An arginine on a loop of the target, an anti-sigma factor antagonist from unclassified Acidobacteriota, stands beside a patch of hydrophobic side chains. A 71-residue minibinder covers this site with its first and third helices. All structures and shifts in binding described here are predictions, not measurements.

Target sequence: MRLNSEIKDGIAIVTLSGKLVFDTAVILREEVRKRLDTGIKRFIFNLSGISYCDSAGCGELIDIFSAVGKVAGAVAFLKPTERVHGLWTRIRLTDIFKIFDTMEEAEAFFRH

Starting binder: MSKEEKYLSILKYFLNKLLSLKKSNGKGFSEEEIRKVKKKFRKFVKKNGFFDPEDVDEIFEELLEIARESR

Backbone model:
Amino acid sequence: MRLNSEIKDGIAIVTLSGKLVFDTAVILREEVRKRLDTGIKRFIFNLSGISYCDSAGCGELIDIFSAVGKVAGAVAFLKPTERVHGLWTRIRLTDIFKIFDTMEEAEAFFRH
Amino acid sequence: MSKEEKYLSILKYFLNKLLSLKKSNGKGFSEEEIRKVKKKFRKFVKKNGFFDPEDVDEIFEELLEIARESR
């Protein structure tokens, strides 16, 4: 899994590619921890490059969502693939996760 | 703790529990162990009012499938 991140207007935009599974979830956890430690509380996770997410990957996203929420932050998910979105729908994560089709919509989520 | 936060905690707990059972058995899941875990899941979901009772078994089966597909 590859991860790139940048800061735009106080938002960490984290772009992921590959598979989000047990071995790769730690990479994401470390990046989020780093950003939280520097005072960033708003995250956009671009998942357009994530082809697969297993139970460990799903658990890590749940942990991140919760950790960011505990510091009064927020998480937006951008462009999950049909496979990942289908997984989240079946276990009702789509009722909780804020999911967007465009970067513009994801950024607008934080202006409100 | 919000209802959403409680559901996320329960979901993570059961995903991890099912993954643990998969690794222990070598042949997949024990019917008895699955029955026990499902019963506990139904109890927690009903206690917190997350879903209609009709949906609880379906959601549990999806969790089980996710655990079967995982490493």

Initially, binder Tyr7, Phe51 and Ile59 surround that arginine, Arg92. Binder Leu8, Leu11, Leu63 and Ile66 cover the hydrophobic patch, while binder Lys12 and Glu62 form salt bridges with target Asp63 and Arg90, respectively. Every change is made in the incumbent, the best binder so far, against which the mutant is then judged.

## Mutant 1

Changing leucine 8 to phenylalanine makes predicted affinity fall sharply. In the incumbent, this first-helix leucine rests against target Ile62, Phe65 and Ile96, whereas the mutant cannot be placed reliably on the target. Phenylalanine is also hydrophobic, so its larger, rigid ring probably fits poorly. The change is dropped.

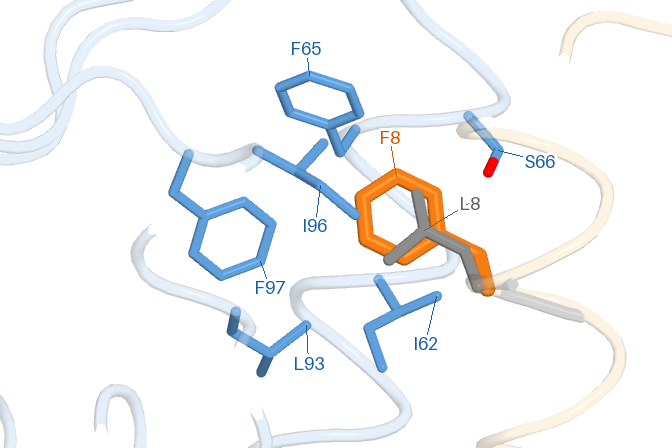
Leucine 8 to phenylalanine near target Ile62, Phe65 and Ile96, with the old side chain gray, the new one orange and target residues blue. In every panel, a dashed line is a polar contact in that particular model; the description keeps to bonds found in a majority of the models.

## Mutant 2

With leucine 8 to glutamate and glutamate 62 to histidine, the mutant is expected to be a much weaker binder. No dependable complex emerges. Burying a charge against target Ile62 and Phe65 is probably costly, and histidine may not sustain the third helix's salt bridge to target Arg90. These effects cannot be separated, and neither change is kept.

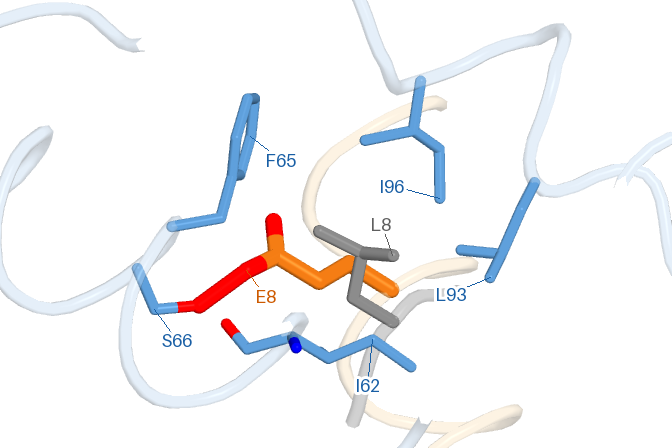
Leucine 8 to glutamate beside target Ile62, Phe65 and Ile96.

## Mutant 3

Glutamate 4 to isoleucine leaves predicted affinity about the same. Both side chains lie against target Ile96 from the start of the first helix, suggesting that extra hydrophobicity offers little here. A salt bridge appears between binder Glu69 and target Arg90 without evident benefit, and the incumbent stays.

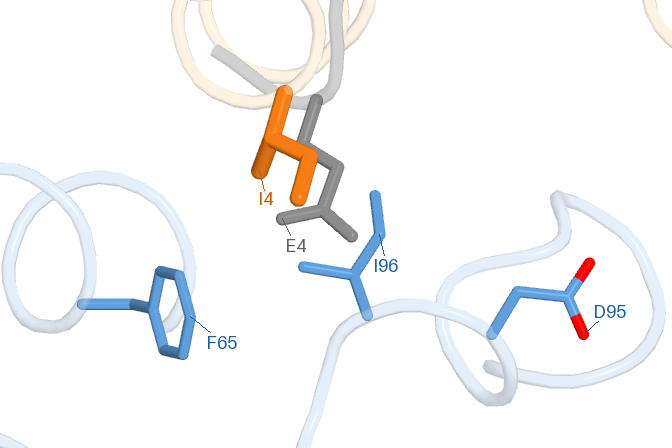
Glutamate 4 to isoleucine near target Phe65, Asp95 and Ile96.

## Mutant 4

Tyrosine 7, leucine 11 and lysine 12 each change to arginine, alongside leucine 19 to isoleucine, and the modelled interaction gets far weaker. The mutant's position on the target is uncertain. In the incumbent, Tyr7 hydrogen-bonds to the backbone of target Ile91, and Leu11 nestles among target Ile62, Ile91 and Leu93. Positive charges on this nonpolar surface, near target Arg92, are a plausible cause, though no change is isolated. All four are discarded.

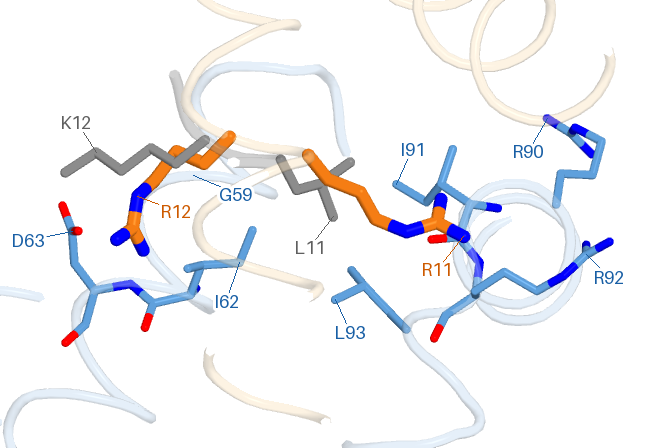
Lysine 12 to arginine and leucine 11 to arginine, overlaid on the incumbent's pose, with target Ile62, Asp63, Ile91 and Leu93.

## Mutant 5

Combining glutamate 4 to isoleucine, tyrosine 7 to aspartate, leucine 19 to histidine and serine 70 to arginine lowers predicted affinity greatly. No trustworthy binding arrangement is found. The first change is neutral alone, which points to the others. Aspartate lacks the ring that meets target Arg92, and arginine may be too bulky where binder Ser70 hydrogen-bonds to target Ser55. The incumbent stands.

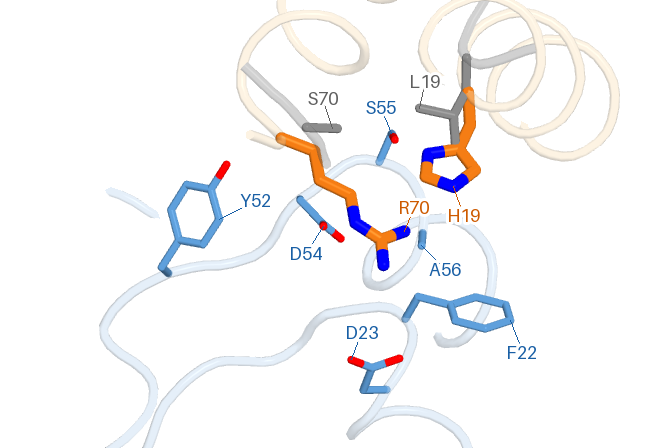
Serine 70 to arginine and leucine 19 to histidine around target Asp54, Ser55 and Ala56.

## Mutant 6

When glutamate 69 changes to asparagine, predicted affinity rises. At the end of the third helix, either residue hydrogen-bonds through its backbone to target Tyr52, and elsewhere binder Leu11 loses contact with target Ile62. These contacts do not explain the gain. This mutant becomes the incumbent.

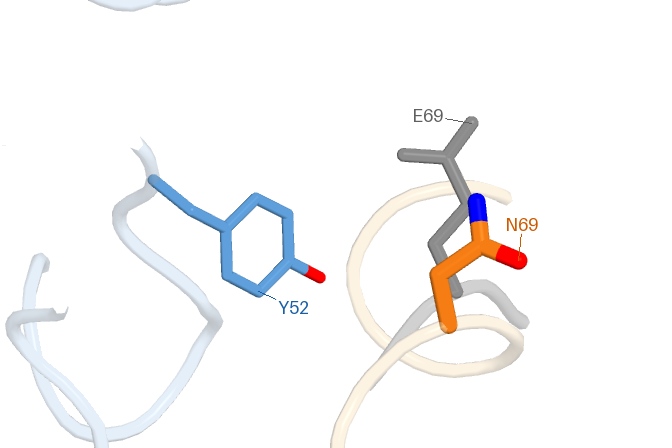
Glutamate 69 to asparagine next to target Tyr52.

## Mutant 7

Leucine 8 to isoleucine with glutamate 62 to serine weakens the modelled interaction. Isoleucine, branched nearer the backbone, still meets target Ile62 and Ile96 but misses Phe65. Serine touches target Arg90 without forming a salt bridge, although binder Glu65 supplies one instead. Either loss could matter, and the pair is set aside.

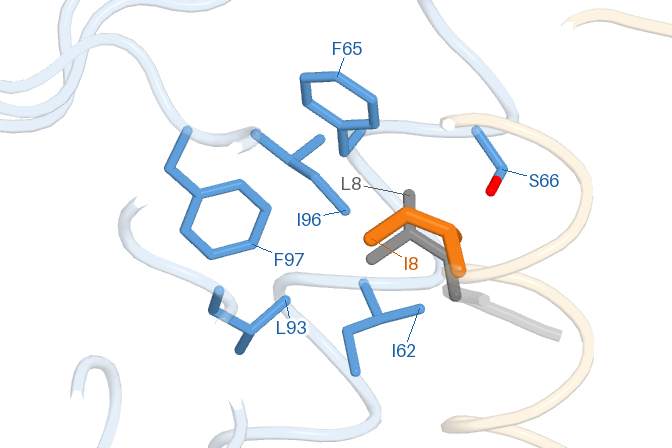
Leucine 8 to isoleucine facing target Ile62, Phe65 and Ile96.

## Mutant 8

The mutant carrying glutamate 4 to aspartate and arginine 71 to glutamine is expected to be a stronger binder. The binder's terminal arginine lies near target Lys19, another positive charge, while neutral glutamine just grazes target Asp54. Relief of repulsion is a reasonable explanation, but binder Asp4, still against target Ile96, may also contribute. Binder Phe51 loosens its contact with target Arg92. Both changes carry forward.

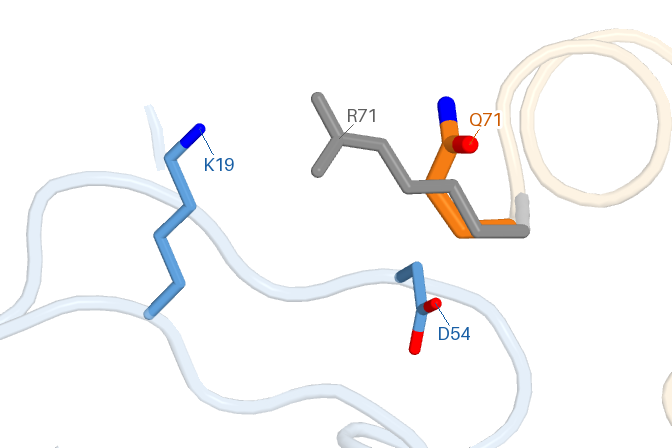
Arginine 71 to glutamine with target Lys19 and Asp54.

## Mutant 9

After phenylalanine 51 to leucine and glutamate 62 to aspartate, predicted affinity falls. Binder loop position 51 only brushes target Arg92 in either form. Aspartate preserves the salt bridge to target Arg90, and binder Glu65 adds another, so the contacts leave the decline unexplained. The shorter acid might pair with poorer geometry. The incumbent is retained.

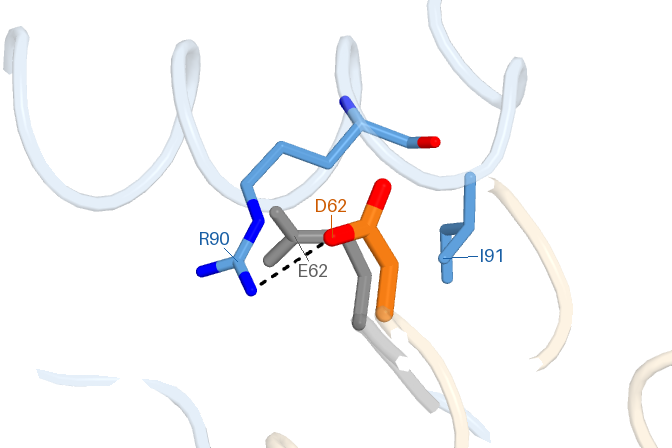
Glutamate 62 to aspartate beside target Arg90 and Ile91.

## Mutant 10

Lysine 12 to glutamate plus leucine 63 to phenylalanine makes the modelled interaction much weaker. The mutant has no well-defined bound position. Reversing the charge probably turns attraction to target Asp63 into repulsion, while phenylalanine may crowd the spot where the third helix meets target Ile91. Neither change is adopted.

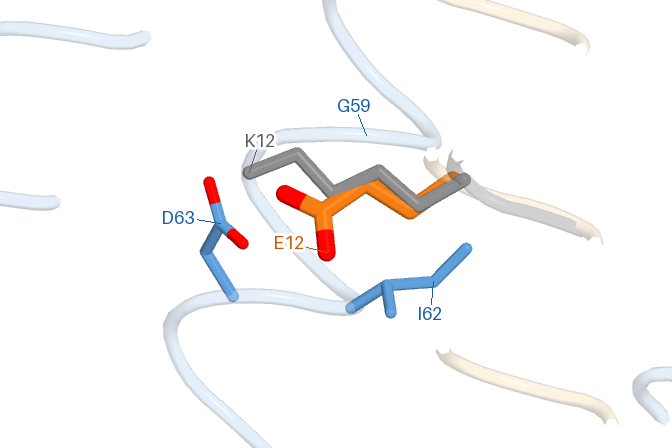
Lysine 12 to glutamate near target Gly59, Ile62 and Asp63.

## Mutant 11

With phenylalanine 50 to leucine and isoleucine 66 to leucine, predicted affinity rises. Binder loop position 50 has no lasting target contact either way. Leu66 in the third helix keeps target Asp54, Ser55 and Leu87 as neighbours but gives up Ile91. Binder Leu15 now reaches target Cys58 and binder Phe51 returns to target Arg92, while binder Tyr7 leaves target Ile96. This suggests a resettling of the interface that either change could cause. Both enter the incumbent.

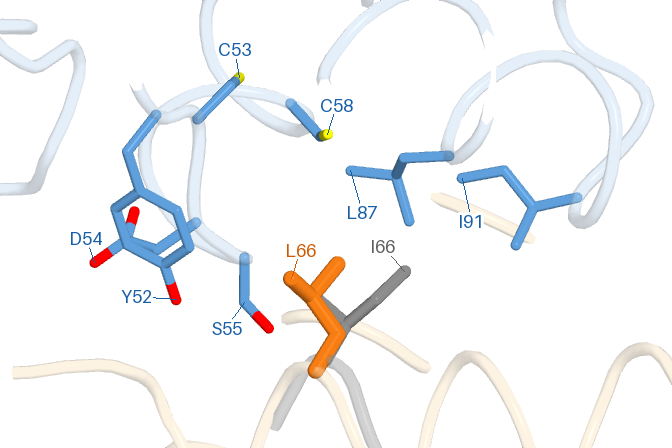
Isoleucine 66 to leucine among target Asp54, Ser55, Leu87 and Ile91.

## Mutant 12

Leucine 19 to arginine and serine 70 to aspartate leave the modelled interaction essentially unchanged. From the first helix, arginine keeps contact with target Ala56 and trades Ser55 for Phe22. Aspartate retains the hydrogen bonds to target Ser55 but brings a like charge near target Asp54. Binder Ile59 also gains contact with target Ile91. Gains and costs may cancel, and the incumbent remains.

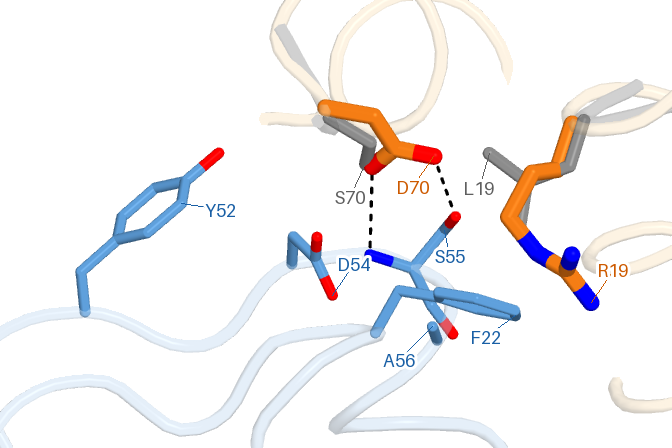
Serine 70 to aspartate and leucine 19 to arginine with target Phe22, Asp54, Ser55 and Ala56.

## Mutant 13

Leucine 19 to arginine and serine 70 to aspartate recur with valine 45 to methionine and alanine 67 to valine, and the modelled interaction gets stronger. Binder Arg19 now joins Asp70 in hydrogen-bonding to the side chain and backbone of target Ser55. Binder Glu58 gains a salt bridge to target Arg92, while binder Leu15 eases away from target Ser55 and Cys58.

Only Met45 and Val67 distinguish this binder from the preceding mutant. The former, in the second helix, has no persistent target contact, and the latter scarcely reaches target Ser55, so one or both presumably act indirectly, perhaps through helix packing. All four changes are kept.

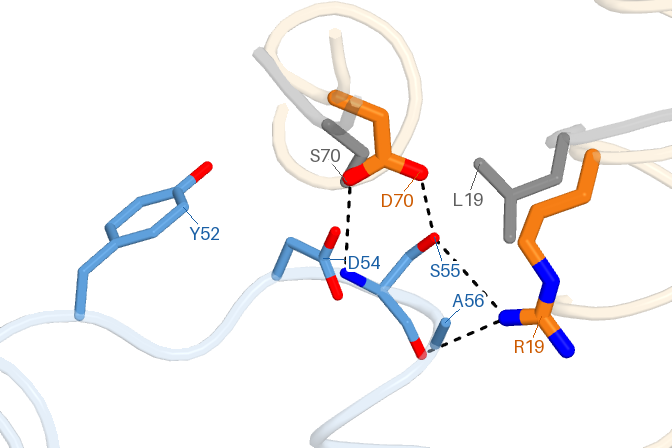
Serine 70 to aspartate and leucine 19 to arginine beside target Tyr52, Asp54, Ser55 and Ala56.

## Mutant 14

On changing phenylalanine 51 to alanine and valine 56 to threonine, predicted affinity holds steady. The ring's contact with target Arg92 disappears, and binder position 56 makes no consistent target contact in either form. The ring seems dispensable, perhaps because other binder residues already engage that arginine. The incumbent is unaltered.

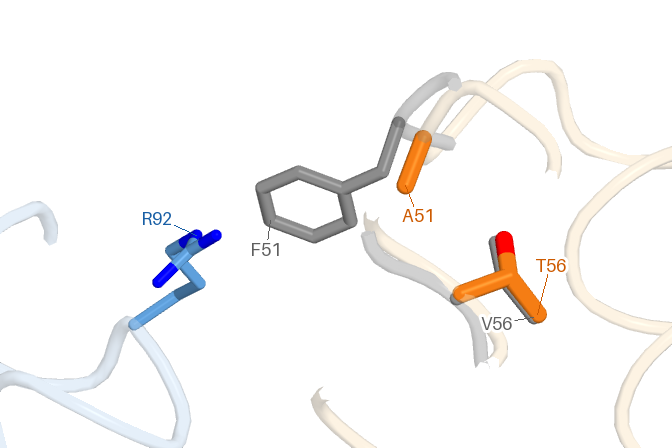
Phenylalanine 51 to alanine and valine 56 to threonine with target Arg92.

## Mutant 15

Leucine 15 to glycine with leucine 66 to asparagine is expected to give a weaker binder. Glycine gives up light contacts with target Ser55, Gly59 and Ile62 and may destabilize the first helix. Asparagine loses target Asp54 and keeps Ser55 and Leu87, but its polar amide probably suits the latter poorly. Both changes are left behind.

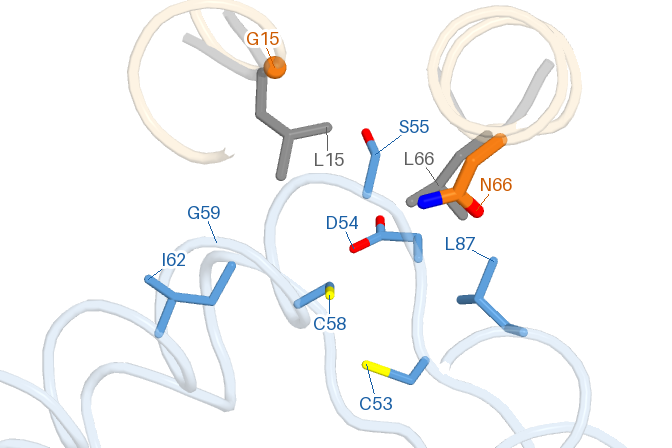
Leucine 66 to asparagine and leucine 15 to glycine near target Ser55, Gly59, Ile62 and Leu87.

## Mutant 16

Serine 9 to alanine and aspartate 55 to glutamate make no appreciable difference to predicted affinity. Binder position 9 has no regular target partner, and either acid at binder position 55 forms a salt bridge to target Arg92, suggesting tolerance for length there. Neither change is taken up.

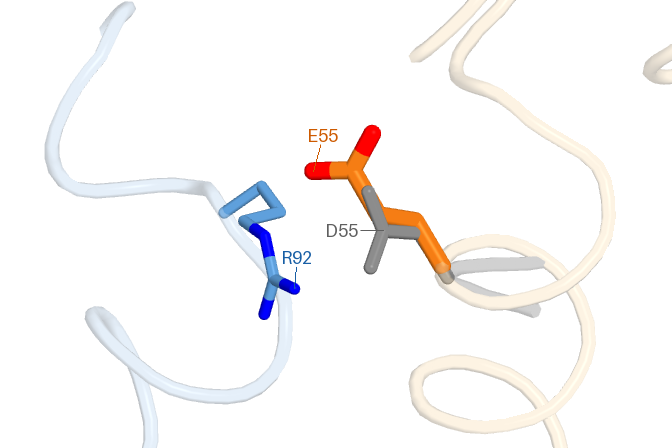
Aspartate 55 to glutamate beside target Arg92.

## The resulting binder

The best design overall is mutant 13, which also inherits the changes of mutants 6, 8 and 11. Its interface is modelled with confidence, and it is expected to be a far stronger binder than the starting design.

Final binder: MSKDEKYLSILKYFLNKLRSLKKSNGKGFSEEEIRKVKKKFRKFMKKNGLFDPEDVDEIFEELLELVRNDQ

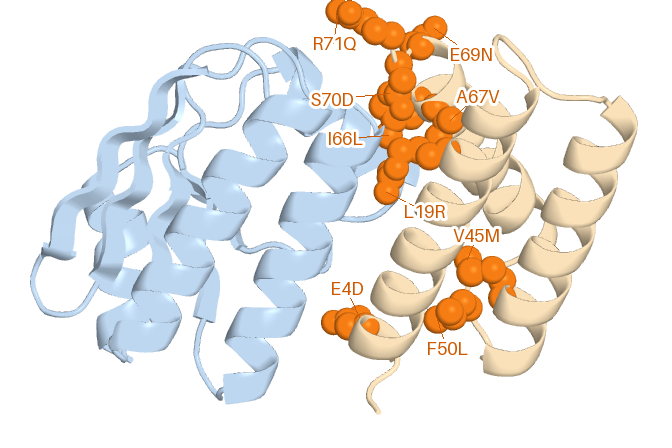
The whole final complex, with the target pale blue, the binder pale orange and side chains that differ from the start as orange spheres.

## What the predictions favor

The predictions favor a hydrophobic core of binder leucines: Leu8 against target Ile62, Phe65 and Ile96, Leu11 against target Ile62 and Leu93, Leu63 against target Ile91, and Leu66 against target Leu87. Binder Tyr7 adds a hydrogen bond to the target backbone. Of these positions, only 8 is tested alone.

Around the core, the preferred designs pair binder Lys12 with target Asp63, binder Glu62 with target Arg90, and acids at binder positions 55 and 58 with target Arg92. They end with neutral amides at binder positions 69 and 71. Binder Arg19 and Asp70 hydrogen-bond to target Ser55, although a predicted gain appears only when Met45 and Val67 accompany them. Binder positions 4, 9 and 56 tolerate the changes tried.

The models argue against an aromatic ring at binder position 8. Less certainly, because the changes come in groups, they also advise avoiding charges in the core, an acid facing target Asp63, a shorter side chain at binder position 62, and glycine at binder position 15 combined with a polar residue at 66.